Reading a minibinder interface through its mutations

The target is a Thermo-DBP-RP2-like C-terminal domain-containing protein from Nitrososphaerota, and the sequence used here may be just one domain of it. The site is mostly helical. It combines positively charged arginine and lysine side chains with small alanines and several larger hydrophobic residues. The binder is a minibinder of 89 residues. Every structure and binding outcome described here comes from computational prediction, and none has been measured.

Target sequence: MEARNEISTGLVIAGAYADKLRRTLFAQLSPKIKSKEISAAAVARASRDLNMLLYNILVERLAVKKGDVVRIRIGYTLEDGEIKWDYDSLNIEVYRRVGEEEVEKILKETLMKAEEVIERKLRVEEVGKTPIGDLVYSVKLGDAEVGLLQVTSLDDEILVRGALTSPEPVIIEKAKLKLEGRESIEVIEDKLRELSELGRRVGREEAEETLKKLLELVS

Starting binder sequence: SDEEELVEEGVEVVKYFVEELREFMPDYDEEDLEETLFEGYVYVALLFGLDVGVDEETYDLDGVDKEEVFEIMDEELPEVKKQVDEYLQ

Computed backbone of the complex, before any changes:
């Protein structure tokens, strides 16, 4: 039985995947080319065949951009001077690049509020109403939305529900706060820590999903 | 002969590299073709045991002198060069 071999590109810029695979395969098989166990033409052909398959997958199907990052690994055996690719072992990782303009925008916005973000200072803003007329407040850390709270008015009290992802991910199912003559936004901002403590602790993804659903209700 | 077989093998290696270029970059220019030929000729030189300054453990072409490789092809391997030129016509 022939021993199994494996090649890997490592993490590479996607535009270079084919060159990296070719070089890696030739470098790995160089001793066998010199010993004439396999011809250089057979190695070039095997490299070309794999790279054509990967072009279809990466470029034509997945629309990977040249600036993205990939890692490709595949096993093979050598049989009678030929490379036999083990396609069941083919492993492809794709990492899509976030656009430079988007990164720069978020970086600039975050740095403008750096102390607020570092100190975890939360702000509350009214962002709209639900179809039944409940007010919805956004909780912000810098420019990031870290909570949404739906508020129902009850005389001198408010009933609060929603989700926060900061200071910890929680779902607030039913919390009552007394207004004591203050505006709802003032009470909410003052009591954010208490609201967080009253909430049911959840995983971050569940809290974020709840935020998205509540945001969909806002007009 | 053994030498004729190595010439054919070398030409086939270059053809496969050019075929990849044509498929992956159908609007390639002369500079792209030159880079492809340079790499192919490095591999051919290695097949014939000629020293071109490439690290055989990595096949990394950094630091390999492109003009020297083309000169080696003209001087040492003119039949490979000739057949590749004919293929490119």
């Amino acid at each position: 039985m022939e021993a199994r071999n494996e090649i890997s590109t490592g993490l590479v810029i996607a535009g270079a995947y084919a060159d990296k695979l070719r070089r890696t395969l030739f470098a790995q098989l160089s001793p066998k080319i010199k010993s004439k166990e396999i011809s250089a033409a057979a190695v070039a052909r095997a490299s070309r065949d794999l790279n054509m398959l990967l072009y279809n997958i990466l470029v034509e199907r997945l629309a990977v951009k040249k600036g993205d990052v990939v890692r490709i690994r595949i096993g093979y055996t050598l049989e009678d001077g030929e490379i036999k690719w083990d396609y069941d072992s083919l492993n492809i990782e794709v990492y899509r690049r976030v656009g430079e303009e988007e990164v720069e925008k978020i970086l600039k916005e975050t740095l403008m509020k750096a102390e607020e973000v570092i100190e975890r200072k939360l702000r509350v803003e009214e962002v709209g109403k639900t179809p039944i007329g409940d007010l919805v407040y956004s909780v912000k850390l810098g420019d990031a939305e870290v909570g949404l709270l739906q508020v129902t008015s009850l005389d001198d009290e408010i009933l609060v529900r929603g989700a926060l992802t900061s200071p910890e991910p929680v779902i607030i199912e039913k919390a009552k706060l007394k207004l004591e003559g203050r505006e709802s936004i003032e009470v909410i901002e003052d009591k954010l820590r208490e609201l967080s403590e009253l909430g049911r602790r959840v995983g971050r993804e569940e809290a974020e999903e709840t935020l998205k659903k509540l945001l969909e209700l806002v007009s | 002969s053994d030498e004729e077989e190595l010439v054919e093998e070398g030409v086939e290696v270059v053809k496969y590299f050019v075929e990849e270029l044509r498929e992956f970059m159908p609007d390639y220019d002369e500079e792209d073709l030159e880079e492809t030929l340079f790499e192919g000729y490095v591999y051919v030189a290695l097949l014939f045991g000629l020293d071109v300054g490439v690290d055989e453990e990595t096949y990394d072409l950094d630091g390999v002198d492109k003009e020297e490789v083309f000169e080696i092809m003209d001087e040492e391997l003119p039949e490979v060069k000739k057949q590749v030129d004919e293929y490119l016509q």

In the starting model, the binder's first helix supplies most of the contacts. It runs from target S39, A40 and A41, past R48 and R22, to M52 and Y55. The second helix meets target R22, R23 and F26, and a binder loop lies along the target from R23 to K34. Each mutant is made from the best design so far and compared with it, beginning with the starting design. Mutations always refer to the binder.

The first mutant, E20D, ranks far worse. Binder E20, on the first helix, forms a salt bridge with target R22, hydrogen bonds to N51 and rests against R48. Aspartate keeps the negative charge but is one methylene shorter, so it plausibly cannot reach these partners together. That is an inference, since the mutant has no reliable bound structure to inspect.

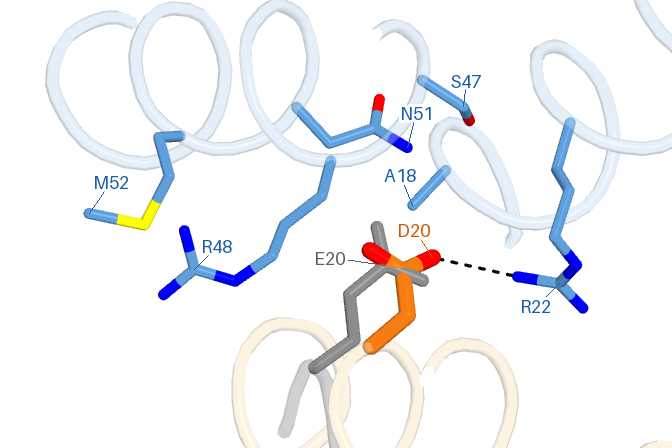
Binder E20D near target R22, R48 and N51, with the old side chain in gray, the new one in orange and target residues in blue. In every panel, a dashed line is a polar contact in that particular model; the description keeps to bonds found in a majority of the models.

With Y16W, predicted affinity falls sharply. Binder Y16 sits one helical turn before E20 and lies against target A44, R45 and R48. Tryptophan is also aromatic, but it is bulkier and has no hydroxyl. The mutant cannot be placed with confidence, and one reading is that this surface suits the particular shape of tyrosine.

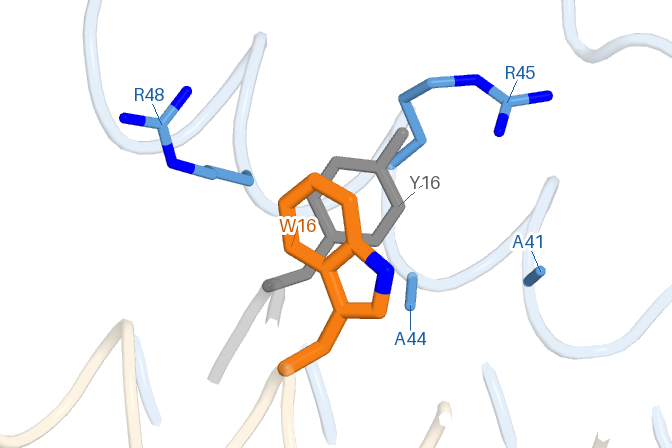
Binder Y16W with target A41, A44, R45 and R48.

E56M is predicted to be strongly deleterious. In the binder loop, E56 makes a salt bridge with target K34. Methionine has a similar length but no charge, so it cannot keep that pairing. The binding geometry becomes uncertain, which suggests that the charge helps hold the loop against the target.

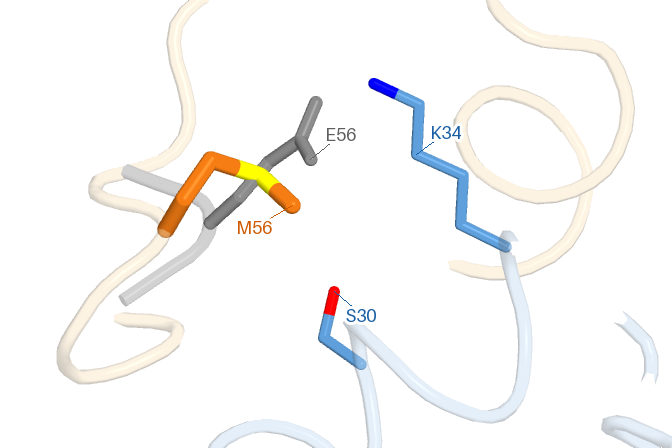
Binder E56M beside target S30 and K34.

The double mutant L47V+T58D ranks worse. Binder L47, on the second helix, only grazes target I33 and A40, and T58 in the loop is just as marginal against target R23 and A27. Valine is less favorable in helices than leucine, and aspartate adds charge to an already acidic loop. However, such light contacts do not explain the loss, no trustworthy complex emerges, and either mutation could be responsible.

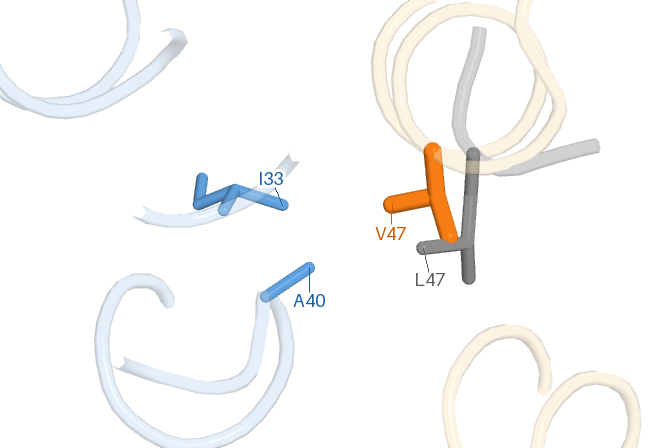
Binder L47V with target I33 and A40.

For E9L+V13P, the modelled interaction gets much weaker. On the first helix, binder E9 touches target S39, A40 and A41 and hydrogen bonds to the backbone of A40, while binder V13 covers A40 and A44. A leucine side chain cannot make that hydrogen bond, and proline tends to break a helix. Either could account for a mutant that finds no clear position on the target.

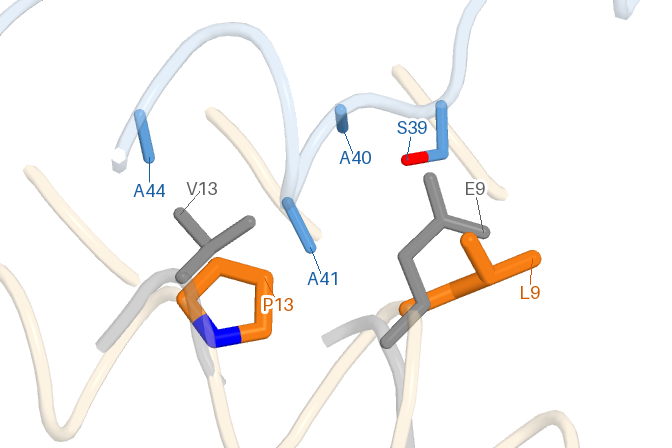
Binder E9L+V13P laid onto the earlier design's pose, with target S39, A40, A41 and A44.

E12F+Y16Q is expected to hurt considerably. Binder E12, also on the first helix, touches target A41, and phenylalanine puts a large nonpolar ring in its place. Glutamine at position 16 removes the flat ring that lies against target A44, R45 and R48. Losing that ring is a tempting explanation, but the two mutations come together and their new contacts cannot be read reliably.

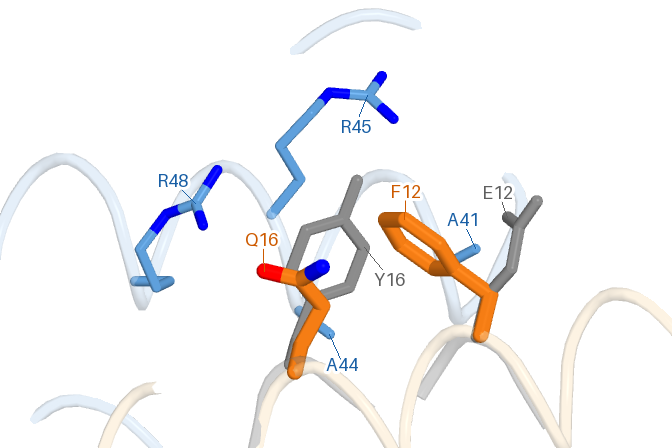
Binder E12F+Y16Q laid onto the earlier design's pose, with target A41, A44, R45 and R48.

Predicted affinity falls with Y59M. Binder Y59 extends from the loop across target R23, F26, A27 and S30. Methionine is hydrophobic, but it is narrower and more flexible than a ring. The mutant's placement is uncertain, so we can only suppose that methionine covers this patch less well in the setting of the starting design.

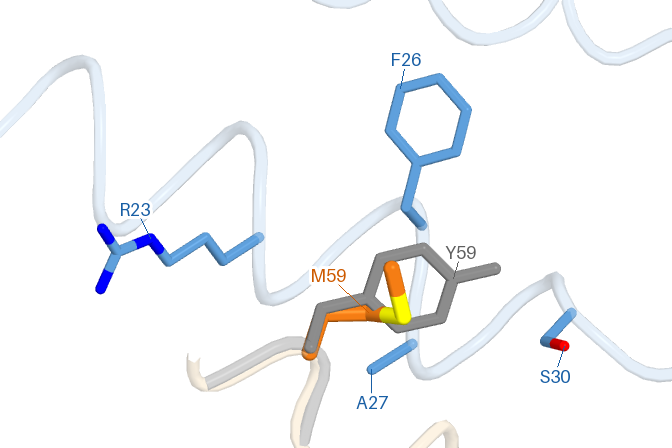
Binder Y59M with target R23, F26, A27 and S30.

F17E ranks far worse than the starting design. Binder F17, on the first helix, leans on target R22 and F26. A glutamate near an arginine may look attractive, but R22 already pairs with binder E20 and E39. Another acid probably crowds like charges together while removing nonpolar surface, although there is no dependable structure to confirm it.

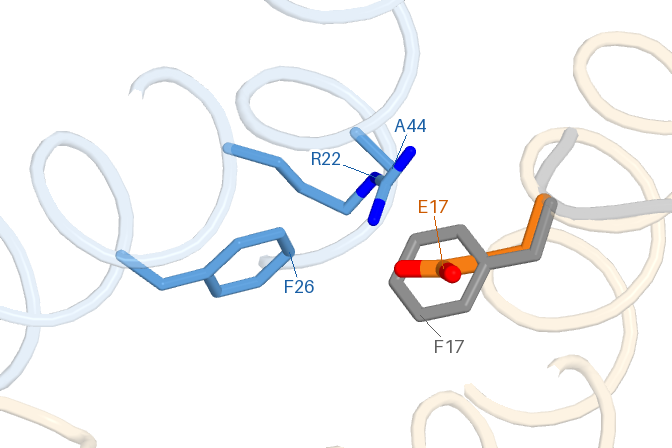
Binder F17E near target R22, F26 and A44.

E19W makes the modelled interaction much weaker. Binder E19 reaches from the first helix to form a salt bridge with target R48. Tryptophan can stack on an arginine, but it cannot balance its charge. The prediction settles on no convincing arrangement, and the missing salt bridge is a likely cause.

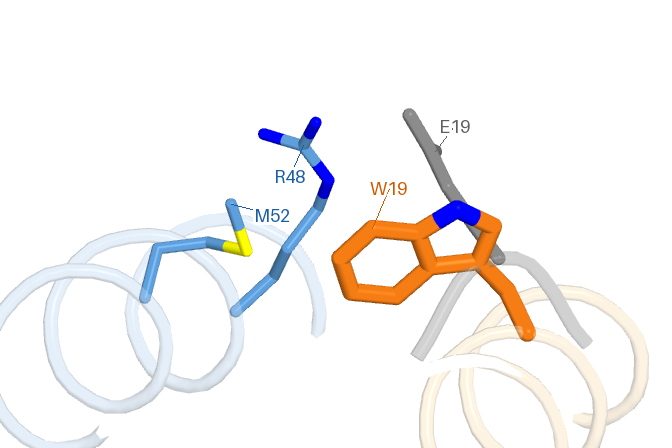
Binder E19W beside target R48 and M52.

Y59F is predicted to be deleterious. It keeps the ring that meets target R23, F26, A27 and S30 and removes only the hydroxyl, yet the bound geometry becomes doubtful. The polar tip may be useful in this setting, but the starting model shows no hydrogen bond from it to the target, so the contacts leave the result unexplained.

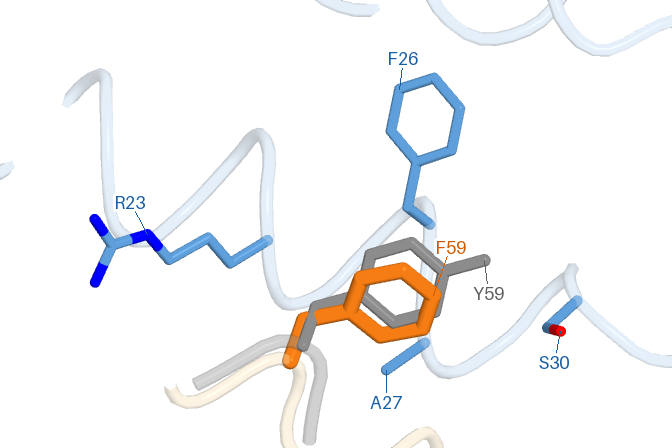
Binder Y59F with target R23, F26, A27 and S30.

With F17D, predicted affinity falls steeply. Like glutamate, aspartate replaces the ring beside target R22 and F26 with a carboxylate, and again the binder cannot be positioned reliably. Two acids of different length give the same outcome, which points to charge or lost hydrophobic contact more than to reach.

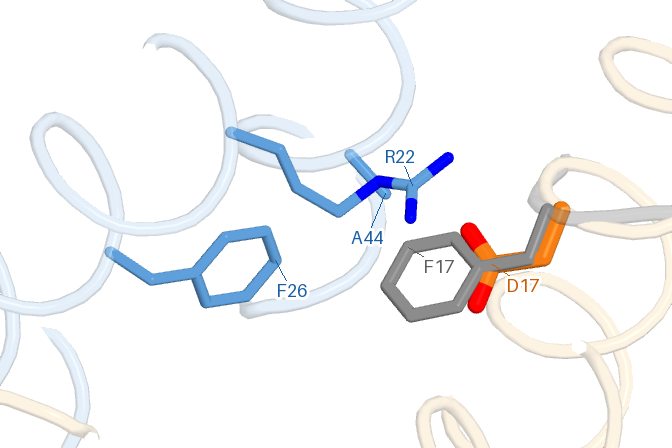
Binder F17D laid onto the earlier design's pose, with target R22, F26 and A44.

E9D ranks better and becomes the best design so far. Where binder E9 hydrogen bonds to the backbone of target A40, D9 bonds to the backbones of both A40 and A41 while staying against S39 and A40. These alanines begin a target helix, where exposed backbone NH groups welcome a carboxylate, and the shorter side chain seems to present it better. Elsewhere, binder L47 settles against target A40, and binder D60 gains a salt bridge with target R23. Compare this with E20D: the same substitution has opposite predicted effects in different surroundings.

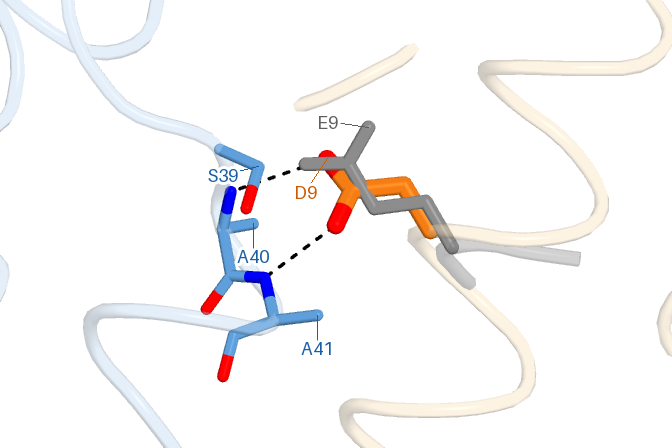
Binder E9D with target S39, A40 and A41.

Adding E23Y makes the modelled interaction stronger, and it is carried forward with E9D. Binder E23, late in the first helix, touches target M52 and has no salt bridge to the target. Y23 contacts both M52 and Y55, and a ring is probably a better match than a carboxylate for these largely nonpolar side chains. Target R23 also changes its salt bridge partner from binder D60 to binder E39.

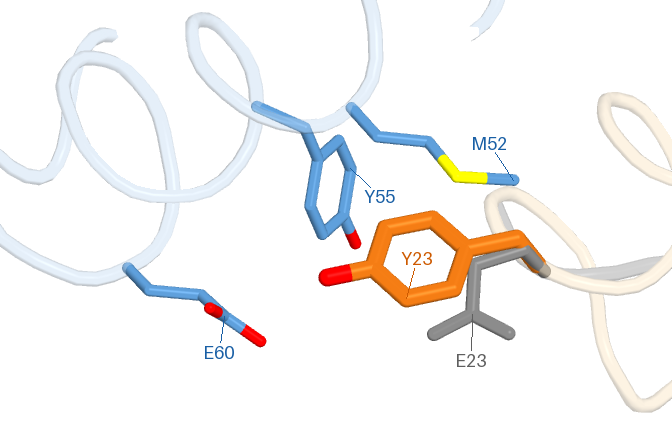
Binder E23Y near target M52, Y55 and E60.

Y16W+E57Y ranks far worse, and neither mutation is kept. In the best design so far, binder Y16 lies against target A41, A44, R45 and R48 and hydrogen bonds to R45. The mutant docks differently, with W16 on target M52 and Y55. In the loop, binder E57 only brushes target A27, whereas Y57 contacts I33 and K34 and makes a backbone hydrogen bond to S30. New contacts need not mean improvement when the binder has moved to make them. The earlier single mutant makes Y16W the likely cause, though the effect of E57Y alone is unknown.

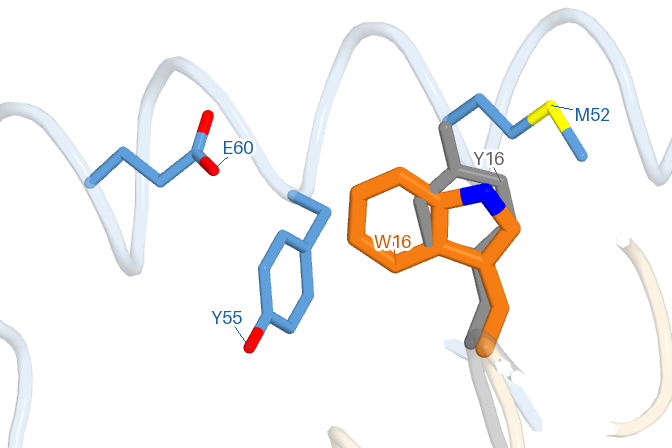
Binder Y16W with the old binder laid onto the new pose, showing target M52, Y55 and E60.

F24V is predicted to be beneficial, and it joins E9D and E23Y. On the first helix, binder F24 contacts target A18, N51 and Y55, and the smaller valine keeps only N51 and Y55. Meanwhile binder E20 gains a hydrogen bond to target S47 and packing against N51, and binder F17 reaches target A44, although binder Y43 loses contact with target R22. Less bulk at position 24 may let the helix seat itself better, so that the benefit appears at other residues.

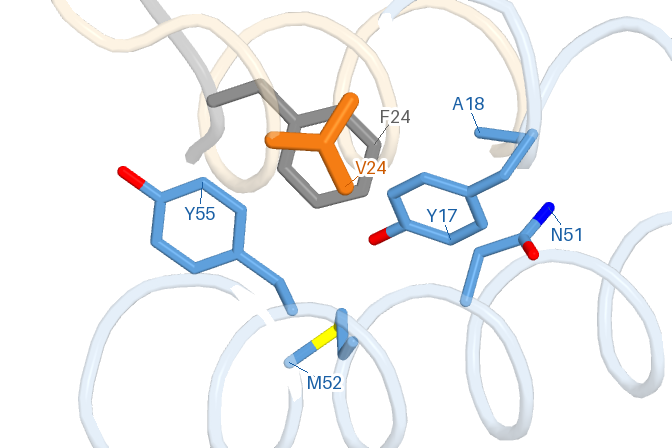
Binder F24V with target A18, N51, M52 and Y55.

E19W, now made on the design carrying E9D+E23Y+F24V, is expected to hurt greatly and is not kept. This time the new contacts can be read. W19 lies against target R48 and M52, but the salt bridge to R48 is gone. Binder V13 also loses target A44, and binder E20 loses a hydrogen bond to the backbone of R48. The added packing apparently does not repay the lost charge pair and the disturbance along the helix.

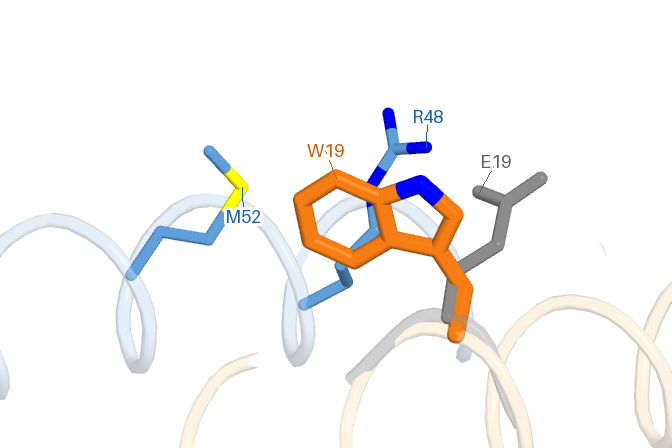
Binder E19W with target R48 and M52.

With F17M+Y59M, predicted affinity rises, and both mutations are kept. Binder F17 contacts target R22, F26 and A44, while M17 keeps only R22. Binder M59 retains target R23, F26 and A27 but gives up S30, to which Y59 hydrogen bonds at this stage. Binder E56 now hydrogen bonds to S30 instead, and binder L47 loses its contact with target A40. These changes do not readily explain the gain. Y59M alone ranks worse in the starting design, so the difference could come from F17M, from the pair together, or from the mutations accepted in between. Neither methionine can be credited separately.

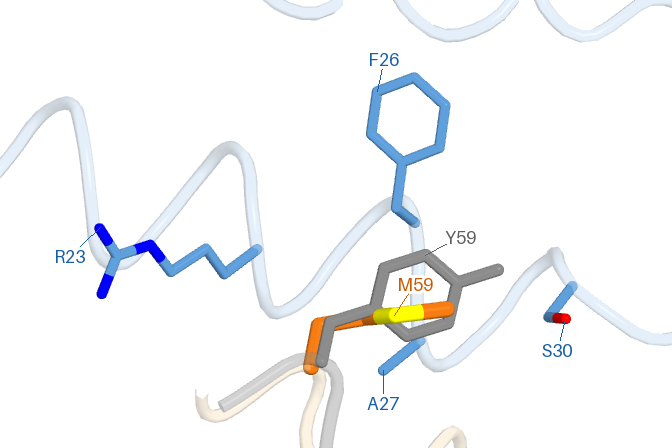
Binder Y59M beside target R23, F26, A27 and S30.

The best design overall carries E9D+F17M+E23Y+F24V+Y59M. It ranks far better than the starting design, and its interface is predicted with confidence.

Final binder sequence: SDEEELVEDGVEVVKYMVEELRYVMPDYDEEDLEETLFEGYVYVALLFGLDVGVDEETMDLDGVDKEEVFEIMDEELPEVKKQVDEYLQ

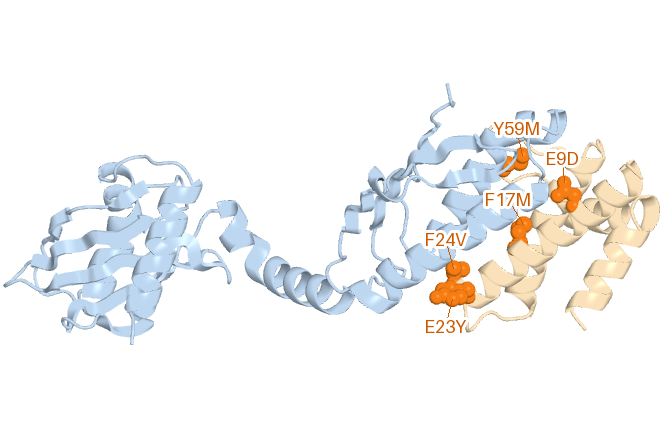
The whole final complex, with the target in pale blue, the binder in pale orange and the side chains that differ from the start as orange spheres.

For this target, the predictions favor a binder with precisely placed acids. Binder E20 engages target R22, S47, R48 and N51, binder E19 pairs with target R48, and binder E56 pairs with target K34 while bonding to S30. Position 20 appears to need the reach of glutamate, whereas position 9 does better with aspartate against the backbone of target A40 and A41. On the second helix, binder E39 pairs with target R22 and R23 and binder Y43 meets target F26, although no mutant tests either one.

Between these acids, the predictions favor nonpolar or aromatic side chains of suitable size: tyrosine at binder position 16 over target A44 and R45, tyrosine at 23 against target M52 and Y55, and a compact valine at 24. Methionines at 17 and 59 are favored as a pair alongside the other accepted mutations. The changes to avoid are tryptophan at 16 or 19, an acid at 17, a shorter acid at 20, and trading the salt bridge at 56 for a hydrophobic side chain. Proline within the first helix is probably also a poor choice, though it appears here only in a double mutant.